Nanobody substitutions against an archaeal DUF192 protein

The target was a DUF192 domain-containing protein from Archaea, possibly a single domain of it. Its site combined phenylalanine-rich loops with neighbouring strands and a short helix.

Target sequence: MIQNKTKNKILTDESKLLSNPWEQSKGLMFSKKKGDYGLIFDFGKERQVSLHMFFVFYSIDVLFLDSNKKVVDMKQGFKPFTTYTAKKRVKYVLELPNKVISLTNTSLGDLISIK

Starting nanobody (VHH): QVQLQESGGGLVQAGGSLTLSCAVSGLTFSRYNTGWFRQAPGKEREFVAAINSSGDITYYTDSVKGRFTISRDNAKNTVFLQMNSLKPEDTAVYYCAAQRARKYGAGLLDGPFIYWGQGTQVTVSS

Folding the sequences together gives this model.
């Protein structure tokens, strides 16, 4: 479960932790899976992160977190076949279903809990 | 060694047609999603069309919908782009791309798992 503690909202009920470079390089491609499934990238240290949506056929929302799990950047409606570079160095990336950020009123500076 | 080789580019008048081909070797083609990207001078590389490994799901950028058709032949390890009703704005270097089919979303851009071709020039004159 991924929760926005600042807004007291659930972002997703189910999540998968991707902690090694092989898992992180795979991402979610050609998935037809629906619902509240989130991916958690844990890089171990803060780093610069650039993402791609190549061969992903649906939009997602993305949160970028520092070492304290504070939201330092966001990408809402990350479209198929585009790229995005986080504006800050980050330790975590959360890939969430489209529109979760707007539906939960998630904002920069919010604190995220990952269980 | 993985190789993606585009062909079929050239000079064509507006309203004309071209078929691009991309021959893929050095991988199990049926396990890879494939697609086409393009880059015009002074612009970033942009997505054009994609087709999944089984060929049953396609996706097109809005500016080419109804004019371009992506297809693949897994027996020939080849992906095609049929380009009809060409416009001068379609002028670009067209790149074939392949990535192993997986059930995961966005990936790290500096990851090693997208293969790119060398590109073929398409020039559409008015």

Residues were numbered sequentially along each chain, without an antibody scheme. At the start, binder N33, F37, F47, A50, I57, Y59, Q99 and I114 covered an aromatic patch formed by target F54, F55, F57 and F81. Binder G107 and L109, in CDR3, made backbone hydrogen bonds with target H52 and S50.

All structures and changes in binding came from computation, and none was measured in an experiment. Each mutant was built on and compared with the reference, meaning the best design up to that point. Substitutions were always in the binder.

1. A to W at position 50, with R to K at position 102, made predicted affinity fall sharply. Binder A50 in CDR2 had sat against target F55, F57 and F81, and binder R102 in CDR3 against target K26. The mutant could not be placed reliably. Tryptophan may have been too bulky among those rings, though its effect was not isolated.

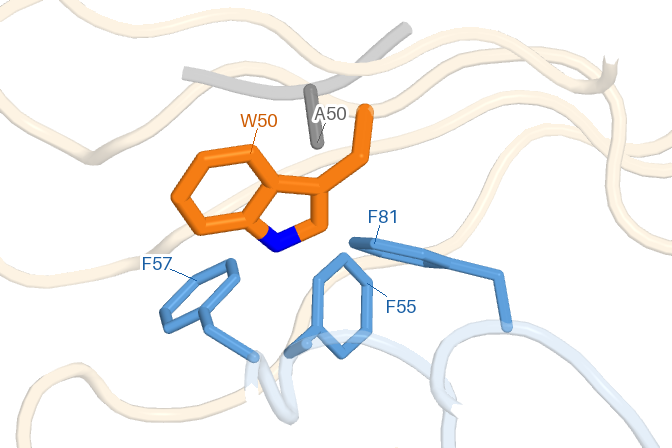
A to W at position 50, with the old side chain gray, the new one orange and target F55, F57 and F81 blue. Each close-up shows one of several predicted models, with close polar atoms joined by dashes; the description keeps to bonds found in a majority of the models.

2. With I to V at position 51 and G to Y at position 107, predicted affinity was lower. Binder I51 had made no consistent contact, whereas G107 had paired its backbone with target H52. No dependable complex emerged, but a large ring plausibly disrupted that close approach.

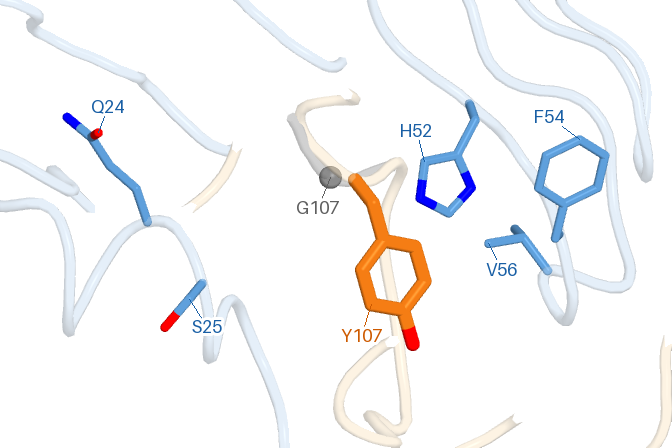
G to Y at position 107, near target H52, F54 and V56.

3. The mutant carrying Y to R at position 59 and K to R at position 103 came out far behind in the prediction. Binder Y59 had rested on target F57, P80 and F81, while binder K103 only grazed target L28 and M29. The new binding mode was uncertain; a charge probably suited the nonpolar patch less than a ring did.

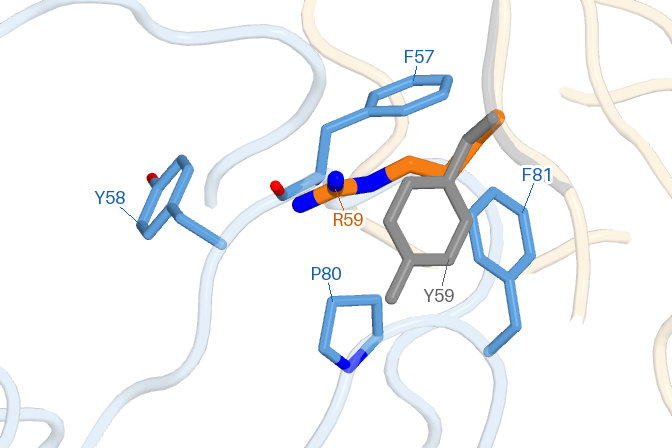
Y to R at position 59, overlaid on the reference pose beside target F57, P80 and F81.

4. Combining A to S at position 50, L to V at position 108 and I to M at position 114 lowered predicted affinity. All three original residues had touched target phenylalanines, with binder L108 on target F43 and binder I114 on target F54. Poorer nonpolar packing was a possible cause, but there was no trustworthy structure to check.

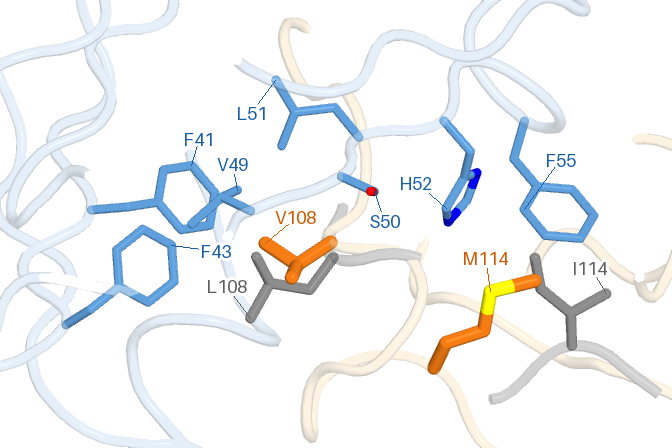
L to V at position 108 and I to M at position 114, with target F41, F43, H52 and F55.

5. Q to P at position 99 and A to P at position 106 left predicted affinity about level, and the reference stayed. Binder P99 still met target F55. Binder P106 lost alanine's backbone hydrogen bond to target E95, as expected without an amide hydrogen, but lay against target M53, V56, I60 and E95. That packing and a new hydrogen bond from binder Y104 to target H52 may have compensated.

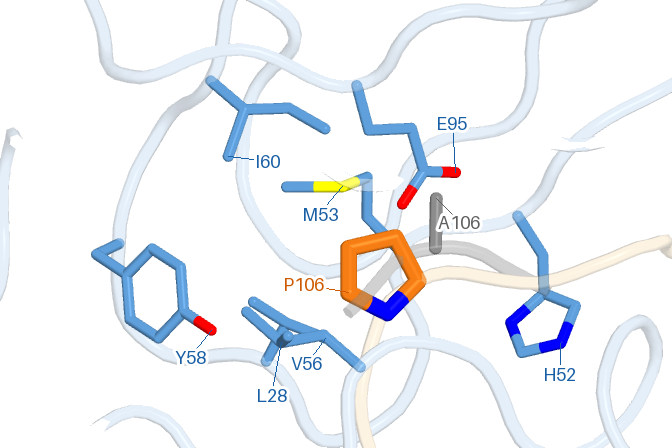
A to P at position 106, among target M53, V56, I60 and E95.

6. After R to M at position 102 and G to L at position 107, predicted affinity fell. The original residues had contacted target K26 and H52 respectively, and the mutant had no clear placement. As in mutant 2, a side chain at binder position 107 may have obstructed backbone pairing.

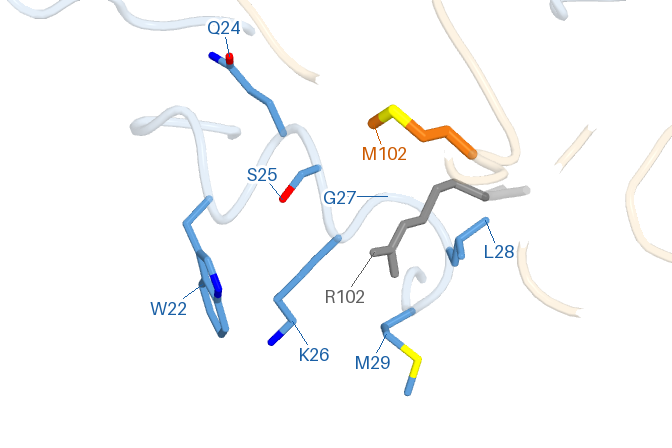
R to M at position 102, near target W22, K26 and M29.

7. R to N at position 102, together with F to H at position 113, raised predicted affinity, and both were carried forward. Binder N102 gave up arginine's contact with target K26, and binder H113 only brushed target S25, where phenylalanine had packed. These thinner contacts did not explain the gain, although removing a positive charge near a lysine might have helped.

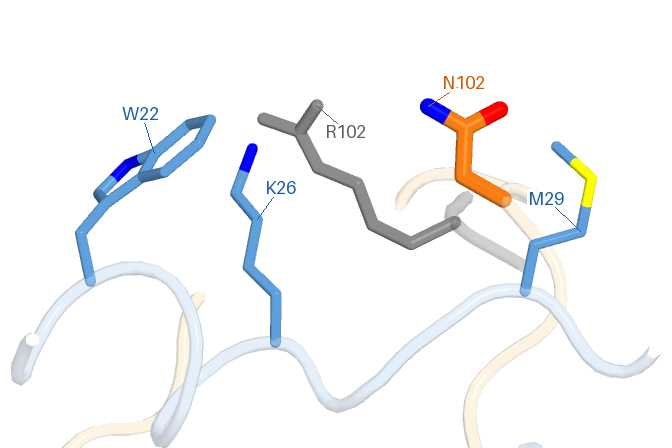
R to N at position 102, with target W22, K26 and M29.

8. For Y to M at position 59, A to D at position 98 and Y to R at position 104, predicted affinity was much lower. Binder M59 kept tyrosine's partners. Binder R104 lay on target L28 and M29, without the earlier backbone hydrogen bond to target Y58. That loss may have mattered, as may the charge of binder D98 near target F55.

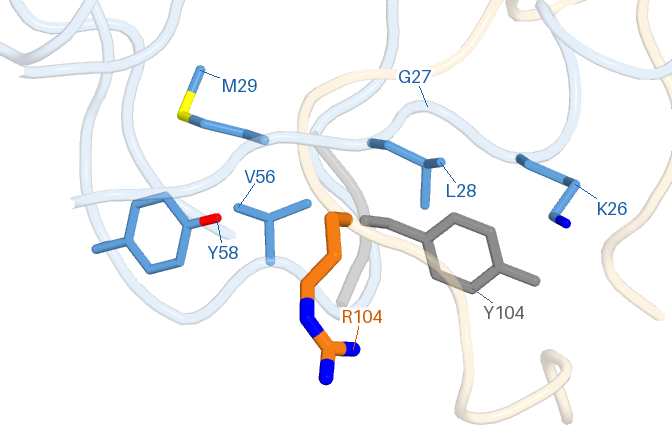
Y to R at position 104, beside target L28, M29 and Y58.

9. A mutant with Y to F at position 59, G to L at position 111 and H to T at position 113 came out ahead in the prediction and became the reference. Binder F59 held the same contacts without a hydroxyl. Binder L111 reached target P21, Q24 and S25, where glycine had made no lasting contact, and binder T113 settled against target S25. Covering this helix was a plausible source of the shared gain.

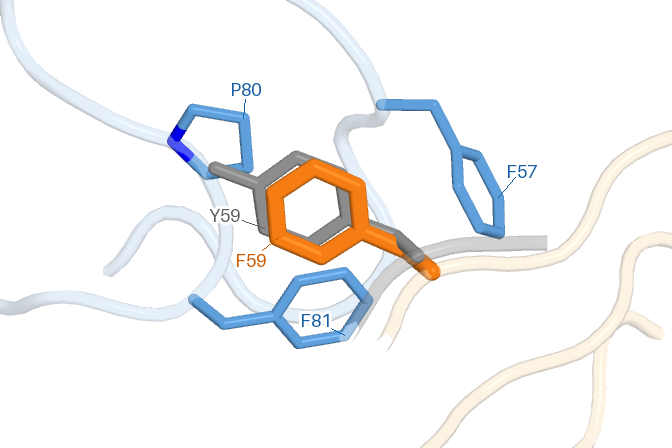
Y to F at position 59, against target F57, P80 and F81.

10. Q to I at position 99 and K to W at position 103 brought a steep fall in predicted affinity. Binder I99 stayed on target F55, while binder W103 met target S25, K26 and G27 in place of S31. Binder N52 also lost target F57. The branched or bulky side chains may have shifted how the loops sat.

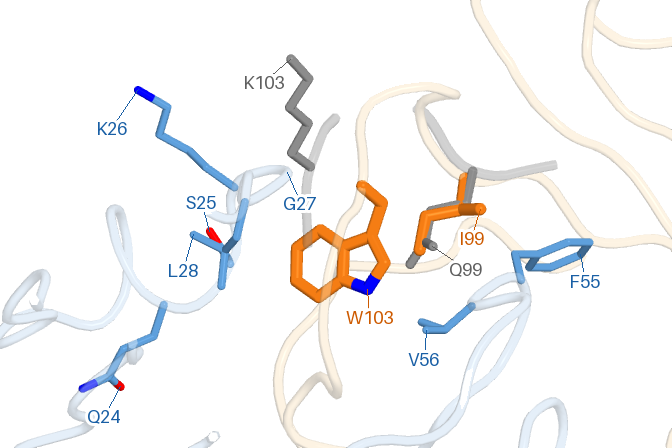
K to W at position 103 and Q to I at position 99, with target S25, K26, G27 and F55.

11. With I to K at position 51 and Q to G at position 99, predicted affinity rose, and both substitutions were kept. Binder position 51 still only skimmed target F57, and binder G99 retained little contact with target F55. However, binder Y104, I114 and W116 gained contacts with target Y58, H52 and F54 respectively. Glycine may have given CDR3 room to settle.

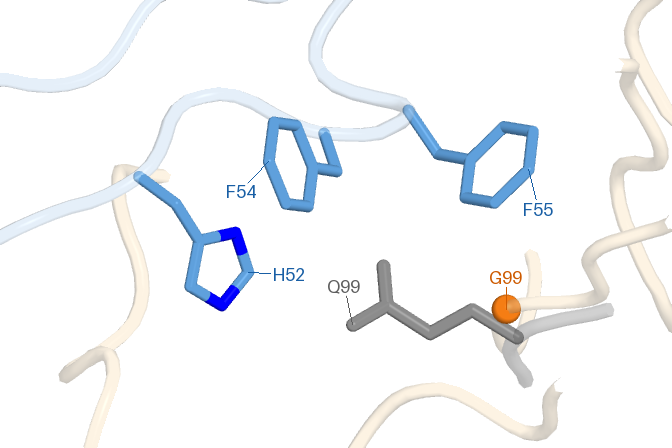
Q to G at position 99, near target H52, F54 and F55.

12. T to M at position 34, K to I at position 51 and N to P at position 102 put the mutant far behind in the prediction. The first two positions had little target contact. In the reference, binder N102 had come to share a backbone hydrogen bond with target F30, which proline did not retain. Binder K103, Y104 and G105 lost contacts too, suggesting a distorted loop.

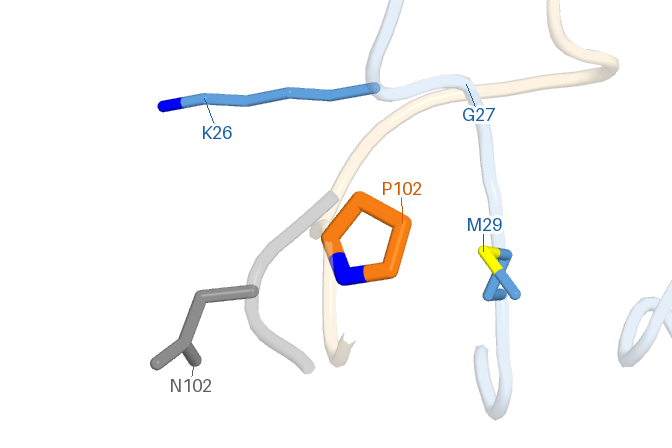
N to P at position 102, with the reference overlaid on the mutant pose near target K26, G27 and M29.

13. Following A to S at position 106 and L to Y at position 109, predicted affinity was far lower. Binder S106 added a hydrogen bond to target E95 but lost alanine's contacts with target L51 and F78. Binder Y109 kept its backbone bond to target S50 and added target T83. A hydroxyl may have been a poor match for the largely nonpolar pocket around binder position 106.

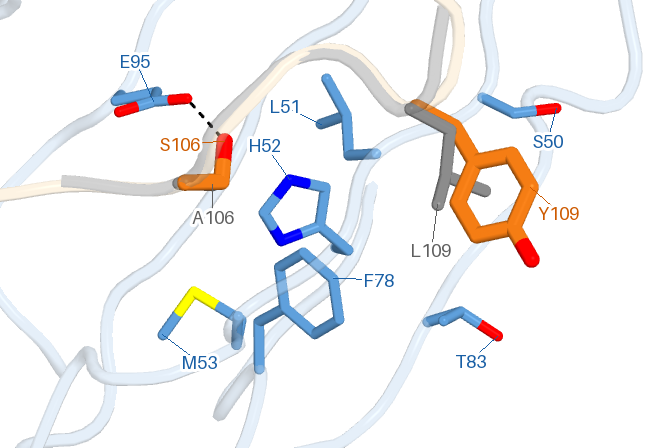
L to Y at position 109 and A to S at position 106, with target S50, H52, M53, T83 and E95.

14. A to P at position 50, N to K at position 102 and Y to H at position 104 came out behind in the prediction. Binder P50 stayed on target F55 and F81, and binder H104 exchanged packing on target Y58 for a hydrogen bond. Binder K102 lacked the backbone bond to target F30, which possibly contributed.

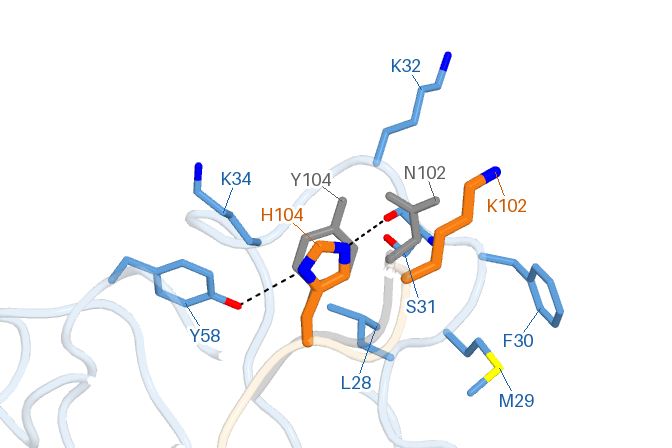
Y to H at position 104 and N to K at position 102, near target L28, F30, K34 and Y58.

15. Pairing F to N at position 59 with A to N at position 106 greatly lowered predicted affinity. Binder F59 had covered target F57, P80 and F81, and binder A106 had nestled against target L51, M53 and F78. The modelled complex was unreliable, but polar amides probably suited neither surface.

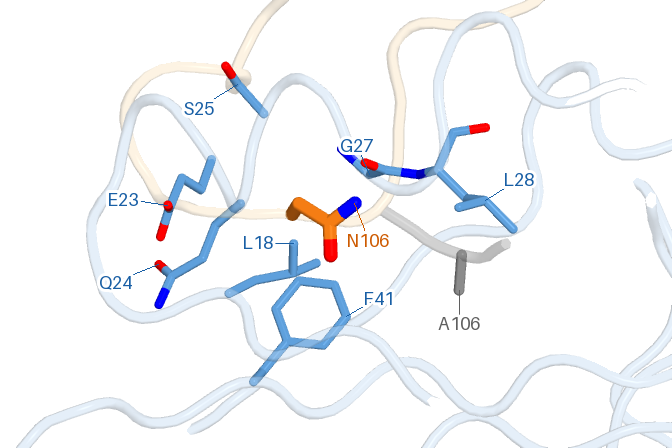
A to N at position 106, overlaid on the reference pose with target Q24, S25, L28 and F41.

16. With N to Y at position 33 and A to L at position 106, predicted affinity fell a long way. Binder N33 in CDR1 had touched target F55 and F57, and binder A106 had occupied the pocket by target M53. Either larger residue could have caused crowding, though no convincing placement was found to show it.

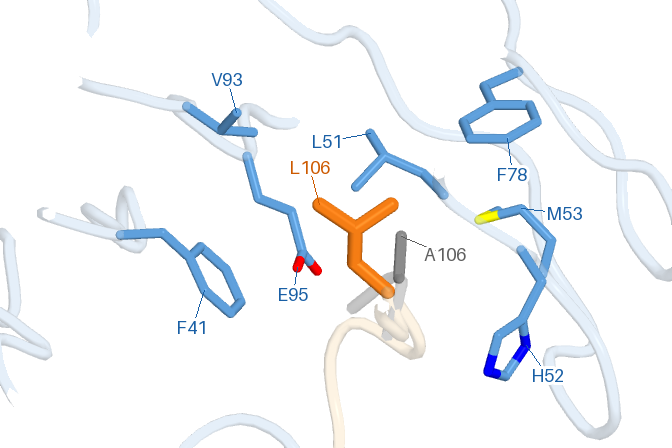
A to L at position 106, among target L51, M53, F78 and E95.

17. A to M at position 106 and T to S at position 113 gave much lower predicted affinity. Binder M106 reached further, to target F41, I60 and V62, but lost the backbone bond to target E95. Binder S113 left target S25 for a hydrogen bond with target H52. Binder R100, K103 and Y104 also lost contacts, so filling the pocket may have displaced the loop.

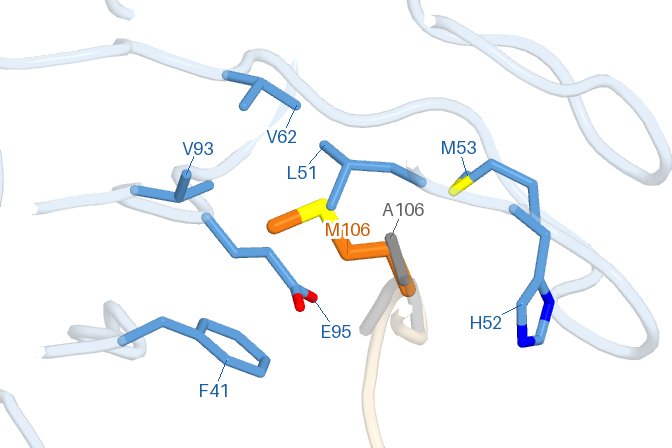
A to M at position 106, among target F41, L51, M53, V62 and E95.

Mutant 11 was the best design overall, with a confidently modelled interface and predicted affinity far higher than at the start. It differed from the starting nanobody by carrying K51, F59, G99, N102, L111 and T113.

Final sequence: QVQLQESGGGLVQAGGSLTLSCAVSGLTFSRYNTGWFRQAPGKEREFVAAKNSSGDITFYTDSVKGRFTISRDNAKNTVFLQMNSLKPEDTAVYYCAAGRANKYGAGLLDLPTIYWGQGTQVTVSS

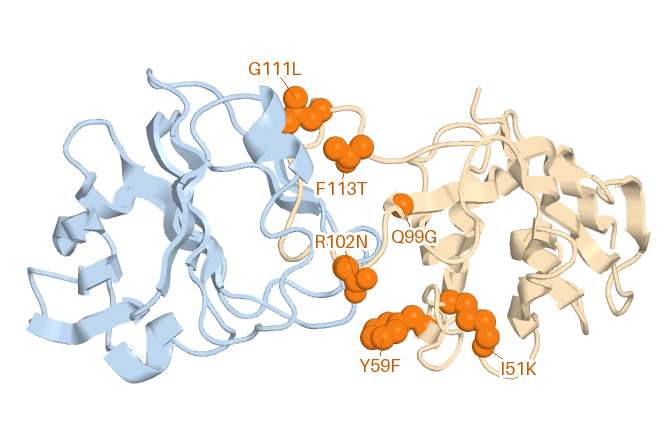
The whole final complex, with the target pale blue, the binder pale orange and side chains changed from the start as orange spheres.

Every mutant combined substitutions, so preferences at single positions remained inferences. Over target F54, F55, F57 and F81, the predictions favored a mostly nonpolar binder face: an aromatic ring at 59, a small alanine at 50, and support from N33, F37, F47, I57, I114 and W116.

Along the target's strands, they favored binder A106, G107 and L109, whose backbones bonded to target E95, H52 and S50 respectively, with binder L108 against target F41 and F43 and a salt bridge from binder D110 to target R47. The best design also had leucine at 111 and threonine at 113 on the target's helix, a space-saving glycine at 99, and a neutral asparagine at 102 with its backbone bonded to target F30.

The binder changes to avoid, judging by the predictions, were non-aromatic residues at 59, bulky ones at 107, replacements for A50 or Y104, and polar or long side chains at 106, where only proline appeared tolerated. Added contacts were often not enough, and the predictions tended to favor side chains that extended nonpolar coverage while leaving the backbone hydrogen bonds of CDR3 intact.